Side chains at the interface of a nanobody and a DUF309 protein

The target is a DUF309 domain-containing protein from Planococcaceae. The site is a mostly helical surface with both nonpolar and charged side chains. Nothing here is measured; every structure and outcome is a computed prediction.

Target: MHLANHEAFQAYFYHYLVTEDYFECHEVLEELWKEVAPRDKSHLLVAFILVATSMYHWRRGNTKGATKSLTKALVLLEINASEVDSYVDSKKLEQQIQSKLIDISNEEAFSPVVFIVTSGTLAAAIEQFPEKQQVTDALIHRHTLRDRTEVIEARKQALHKRQR

Starting nanobody: EVQLVESGGGLVQPGGSLRLSCTASGMISSSSLMGWYRQAPGNQRELAATILNEDDKFYADSVKGRFTISRDKNTVYLQMNSLKPEDTAVYYCHLLNFRGRGSLESYWGQGTQVTVSS

Computed backbone of the complex, before any changes:
């Protein structure tokens, strides 16, 4: 399965790029890693986990932990560069990480690594992520009601009325 | 400036073993990476193994289970077991060092030939 279609991978990028919740980034992707590549410490998912872990540490003033995590991420991105290129510009990501390692050692103010998303599927999913979450929450709250199909159809009918 | 002094290498039969060593002369960060890249004729240089510390070691899939990397401060060792003809390459010591005013410095050894042949 292409990772761009996996909800946890999409959630990682949403939380990383939009909410800047690096703890949540770590949690969602660690769960995916355990599911699809358990014990594979060289997997590309571990590289993304380590980027988020580094940003978590740096923002909290733990520059030693930030440097360690980001240095490991750099190695794993090199190992997985061809697969990483399916989702983000791997060359520019490595260049940014090298620049941020310099910034961390200079005790610069926190400024996160920025992903340049190259997957159209992933970019679209990130943009739609809050709307997908709202629909999911509505279905959960309507769980004690009759039928999820009725909820979906009711929303469709409401949209048709507004178009008129 | 850091210099890398490599030793080891040579000719060995398939199934044999070799041990490479590389010492960085000069001051290096405790957060530096040291390791080995290799390049066979006609191929691109590829990572074989690199180490941050004894808990953080990284291997290419092609060498996992056969090569063991270890490090004592400024010296890195590569124990190469169960050697195969496809391991024939020039092995380059590599140092990625964080030093000074946040400088990221990359250093390469001169390379040592490993030849695995009957």
């Amino acid at each position: 399965m292409h990772l761009a279609n996996h909800e946890a991978f999409q959630a990682y990028f949403y939380h990383y790029l939009v909410t800047e919740d690096y703890f949540e980034c770590h949690e969602v992707l660690e769960e995916l890693w355990k599911e699809v590549a358990p014990r594979d410490k060289s997997h590309l998912l571990v590289a993304f986990i380590l980027v988020a872990t580094s940003m978590y540490h740096w923002r909290r003033g733990n520059t030693k932990g930030a440097t360690k995590s980001l240095t490991k991420a750099l190695v794993l991105l090199e190992i997985n560069a061809s697969e990483v290129d399916s989702y983000v510009d791997s060359k520019k990501l490595e260049q940014q990480i090298q620049s941020k390692l310099i910034d961390i050692s200079n005790e610069e103010a926190f400024s996160p690594v920025v992903f340049i998303v190259t997957s159209g599927t992933l970019a679209a999913a990130i943009e739609q992520f809050p709307e997908k979450q709202q629909v999911t929450d509505a279905l959960i709250h309507r769980h004690t009601l009759r039928d999820r199909t009725e909820v979906i159809e009711a929303r469709k009918q409401a949209l048709h009325k507004r178009q008129r | 400036e850091v210099q890398l002094v490599e030793s080891g290498g040579g000719l060995v039969q398939p199934g044999g073993s070799l041990r490479l060593s590389c010492t960085a002369s000069g001051m290096i960060s405790s957060s530096s990476l040291m390791g080995w890249y290799r390049q066979a004729p006609g191929n691109q240089r590829e990572l074989a193994a690199t180490i941050l510390n004894e808990d953080d070691k990284f291997y290419a899939d092609s060498v996992k289970g056969r090569f063991t990397i270890s490090r004592d401060k400024n010296t890195v060792y590569l124990q190469m077991n169960s050697l195969k003809p496809e391991d024939t390459a020039v092995y380059y010591c590599h140092l990625l060092n964080f030093r000074g005013r946040g400088s990221l410095e990359s250093y390469w050894g001169q390379g040592t030939q490993v030849t695995v042949s009957s």

Numbering is sequential along each chain, without an antibody scheme. The nanobody initially lies across target residues K68 to I79, with its CDR3 loop reaching Q98 to S105. Below, substituted residues are the binder's, and the residues they touch are the target's.

The first mutant changes S to G at position 31 and L to Y at position 104. S31, in CDR1, grazes T67 and T71; L104, in CDR3, rests against Q98 and I102. Predicted binding is greatly weakened relative to the start. No reliable pose emerges. Tyrosine may be too bulky here, or glycine may loosen CDR1.

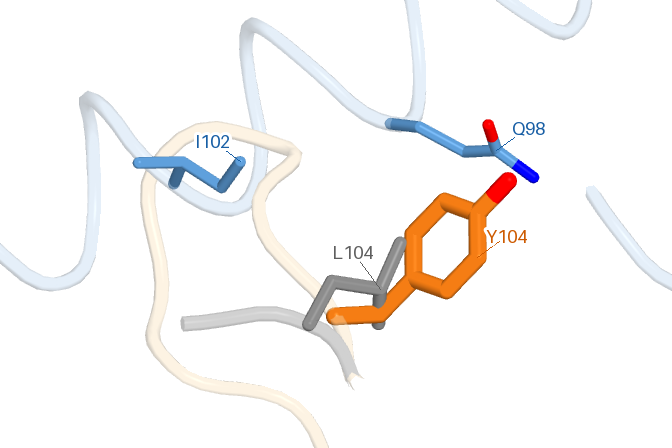
L to Y at position 104 beside Q98 and I102, with the old side chain gray, the new one orange and target residues blue. The close-ups each come from a single predicted structure, whose polar contacts are dashed; only those that persist from model to model count as bonds in the text.

Next come E to P at position 54 and D to K at position 55, both in CDR2, and R to S at position 101. Only R101 reaches the target, brushing N106. Under these substitutions, modelled binding is much worse, and the pose is uncertain. Lost contacts explain little; proline may distort CDR2, or the new lysine may repel target lysines.

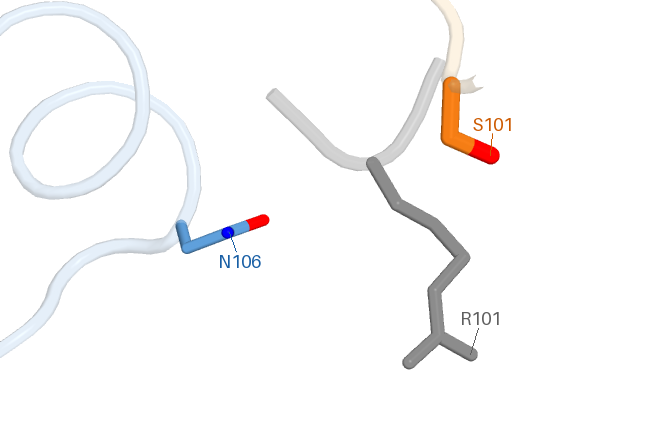
R to S at position 101, with target N106.

Another mutant has L to F at position 33 and D to R at position 56. L33 lies against T71 and V75, while D56 forms salt bridges with K68 and K72. If both are introduced, the predicted verdict is impairment. The binder cannot be placed reliably. Arginine would face like charges, and phenylalanine may crowd the helix.

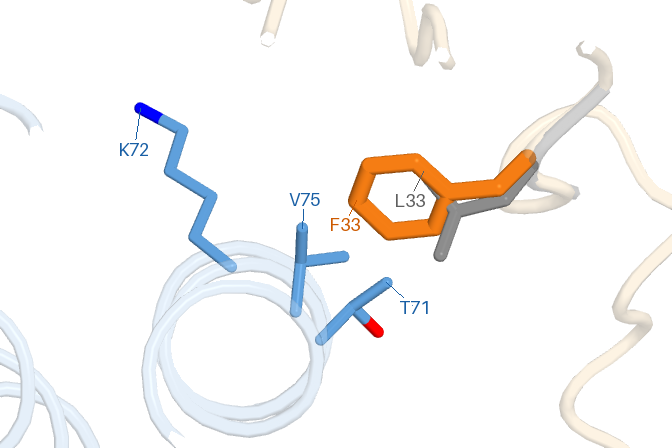
L to F at position 33, with target T71, K72 and V75.

The next combines S to I at position 31, D to Y at position 56 and S to E at position 106. S31 skims T67 and T71, D56 pairs with the lysines, and the binder's S106 has no steady partner. Computed binding falls sharply, leaving no dependable pose. Losing the charge at position 56 is one plausible cause.

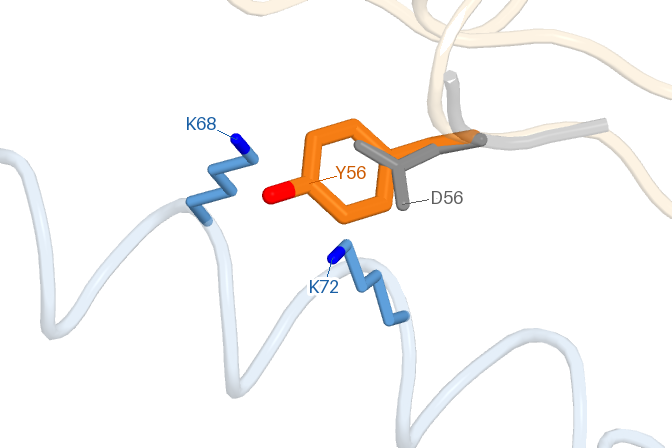
D to Y at position 56, with target K68 and K72.

In CDR3, F to N at position 98 accompanies L to I at position 104. F98 covers T71 and L101, and L104 meets Q98 and I102. With this pair, predicted binding is far worse and the pose unresolved. Polar asparagine probably replaces the ring's nonpolar surface poorly, though isoleucine may contribute.

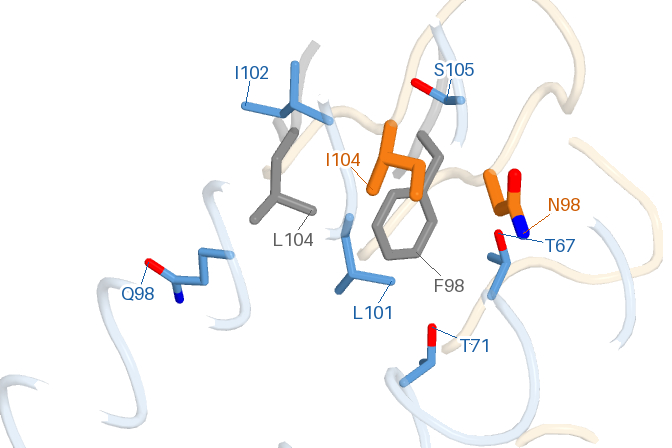
F to N at position 98 and L to I at position 104, near target T71, Q98, L101 and I102.

Still working from the start, a mutant takes S to I at position 31, F to W at position 58 and F to I at position 98. S31 grazes T67 and T71, F58 in CDR2 covers K72, V75 and L76, and F98 meets T71 and L101. The predicted verdict is improvement, making this the best design so far. I31 settles against T67, W58 extends to I79, I98 retains T71, and the binder's R99 gains a backbone hydrogen bond to S105. Broader nonpolar coverage probably helps, though no substitution can be credited alone.

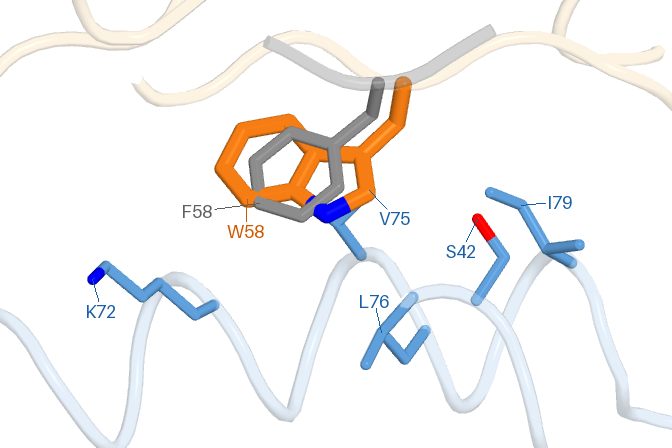
F to W at position 58, with target K72, V75, L76 and I79.

That design receives T to R at position 50, D to Q at position 56 and S to G at position 103. T50 sits on V75, D56 pairs with K72, and S103 brushes I102. Predicted binding weakens. The binder shifts, with R50 forming a salt bridge to D40 and Q56 lying against R39. Arginine beside V75, or the lost charge pair, may disfavor the original pose.

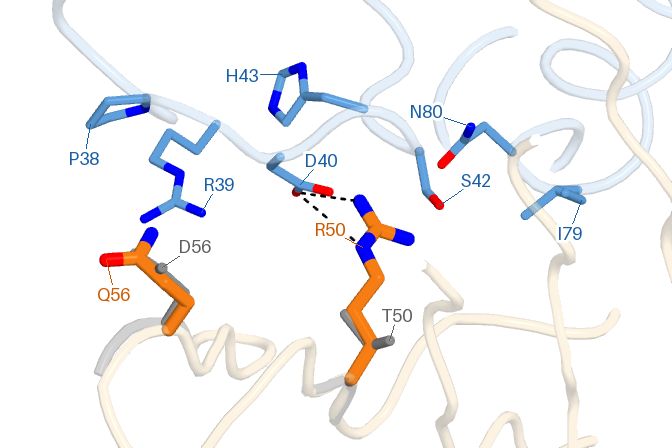
T to R at position 50 and D to Q at position 56, near target R39, D40 and S42.

Next are E to D at position 54 and R to T at position 99. E54 has no steady partner, and R99 makes its backbone hydrogen bond to S105. Under these substitutions, modelled binding is better, and both are carried forward. D54 remains free, while T99 only grazes T67 and S105. The contacts do not explain the gain.

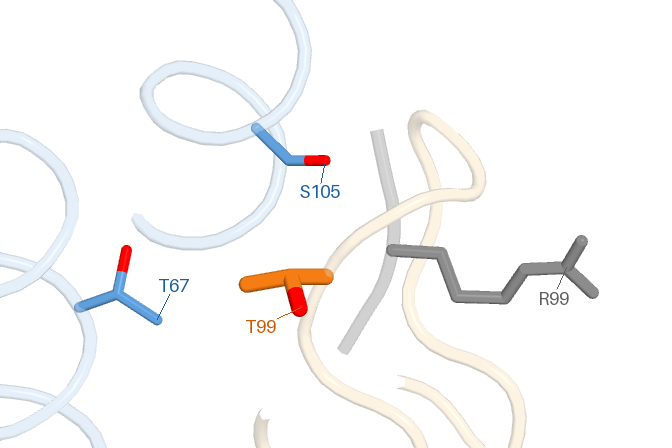
R to T at position 99, with target T67 and S105.

The following mutant has W to Y at position 58 and T to P at position 99. W58 spans K72, V75, L76 and I79; T99 lightly meets T67 and S105. The predicted verdict is essentially no change, so neither is kept. Y58 loses I79, but the binder's L52 and D55 engage K68, perhaps compensating.

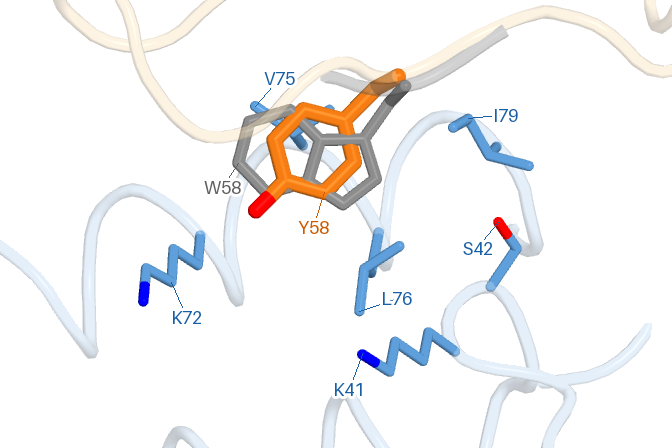
W to Y at position 58, with target K72, V75, L76 and I79.

Then come T to V at position 50, G to A at position 102 and L to I at position 104. T50 touches V75, G102 makes a backbone hydrogen bond to N106, and L104 contacts Q98, L101 and I102. Computed binding is weakened relative to the best design so far. V50 and I104 keep the same partners, while A102 loses the hydrogen bond. The cause is unclear, though isoleucine's branching may fit less well.

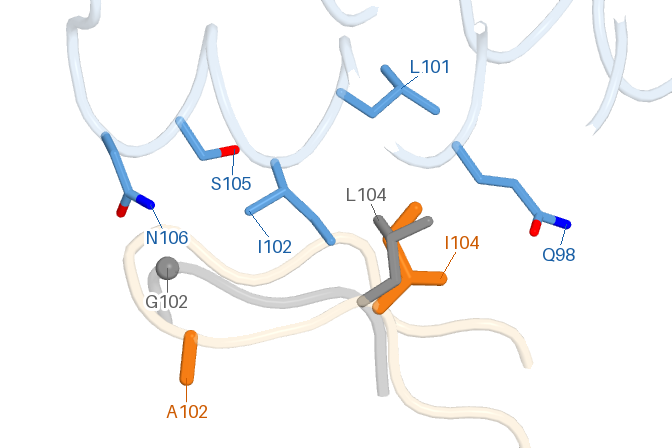
G to A at position 102 and L to I at position 104, with target Q98, L101, I102 and N106.

Another pairs L to K at position 33 with Y to T at position 59. L33 rests on T71 and V75, and Y59 skims I79. Under this pair, predicted binding is much worse, with no trustworthy pose. Burying lysine's charge against valine would probably be costly.

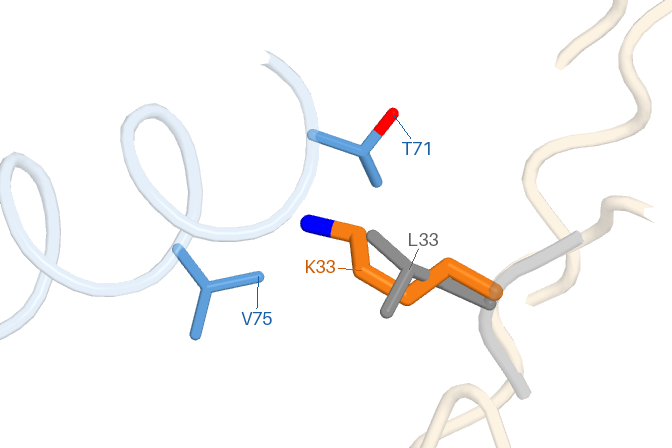
L to K at position 33, with target T71 and V75.

Within CDR2, N to L at position 53 joins D to L at position 56. N53 lacks a steady partner, whereas D56 pairs with K72. The predicted verdict is severe impairment, and the binder's placement is uncertain. Leucine cannot form the salt bridge, which may account for the loss.

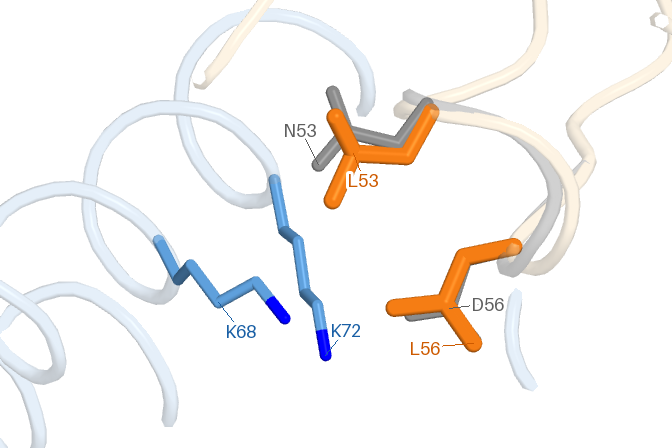
D to L at position 56, with target K68 and K72.

Two earlier substitutions now appear together: R to S at position 101 and G to A at position 102. R101 brushes S105, and G102 bonds through its backbone to N106. Predicted binding improves, giving a new best design so far. Neither new residue holds the target steadily, but the binder's I98 gains a backbone hydrogen bond to S105 and its L52 meets T71. CDR3 may have settled differently. The earlier losses therefore probably owed more to the accompanying substitutions.

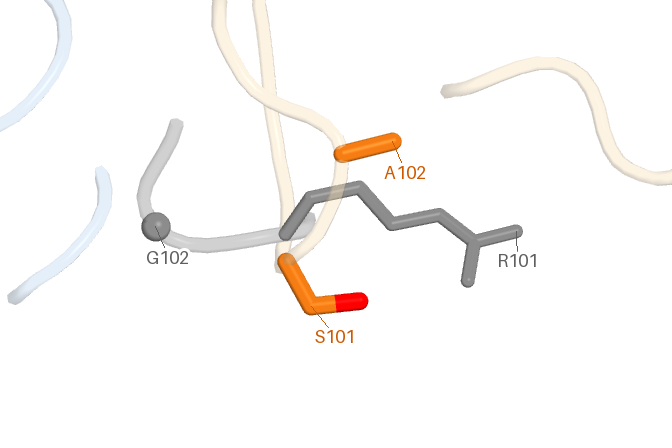
R to S at position 101 and G to A at position 102, with no target residue close enough to draw.

This design takes D to N at position 56, W to Y at position 58 and G to D at position 100. D56 pairs with K72, W58 covers K72 through to I79, and G100 grazes S105. With these substitutions, modelled binding is far worse, and no clear pose results. Tyrosine was tolerated earlier, so suspicion falls on the neutralized position 56 or the lost glycine.

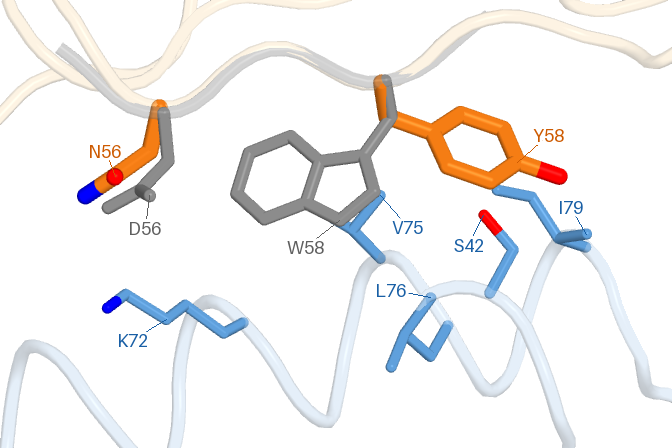
D to N at position 56 and W to Y at position 58, near target K72, V75, L76 and I79.

A further mutant has D to E at position 56 and L to W at position 104. D56 holds K72, and L104 lies against Q98, L101 and I102. The predicted verdict is strong impairment. The binder relocates, with E56 pairing with R142 and R146, and W104 meeting E7, T136 and I140. Tryptophan may be too large for the original site, and glutamate's extra length may also matter.

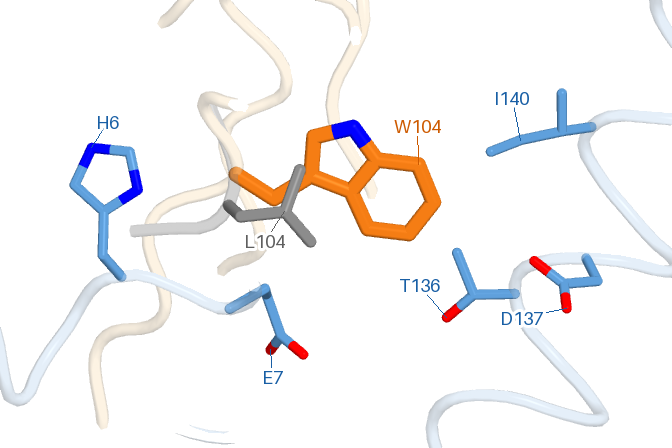
L to W at position 104, with target H6, E7, T136 and I140.

The best design overall carries I31, D54, W58, I98, T99, S101 and A102. Its modelled interface is confident, and its predicted binding is far better than the start's.

Final nanobody: EVQLVESGGGLVQPGGSLRLSCTASGMISSISLMGWYRQAPGNQRELAATILNDDDKWYADSVKGRFTISRDKNTVYLQMNSLKPEDTAVYYCHLLNITGSASLESYWGQGTQVTVSS

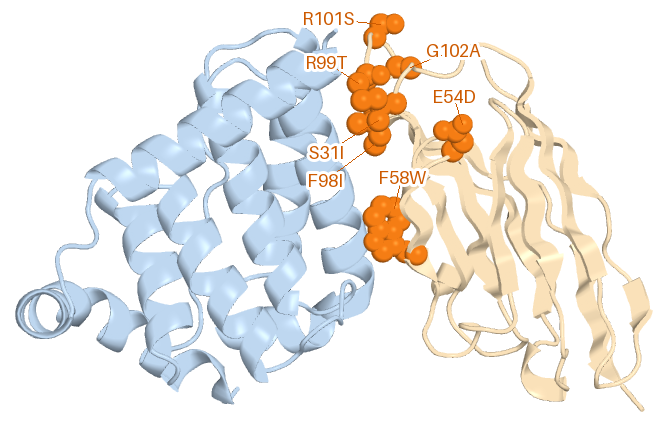
The final complex, with the target pale blue, the binder pale orange and side chains that differ from the start as orange spheres.

For this target, the predictions favor nonpolar coverage of the helix from T67 to I79: isoleucine at binder positions 31 and 98, leucine at 33 and 52, and an aromatic ring at 58. The binder's T50 also rests on V75, and its framework Y37 hydrogen bonds to E78. The predictions further favor aspartate at 56, opposite K72, and leucine at 104, against Q98, L101 and I102. Every mutant replacing either fares worse, although none changes them alone. With the same caution, they argue against positive charge at 33, 50 or 56, a small polar residue at 98, and aromatic bulk at 33 or 104.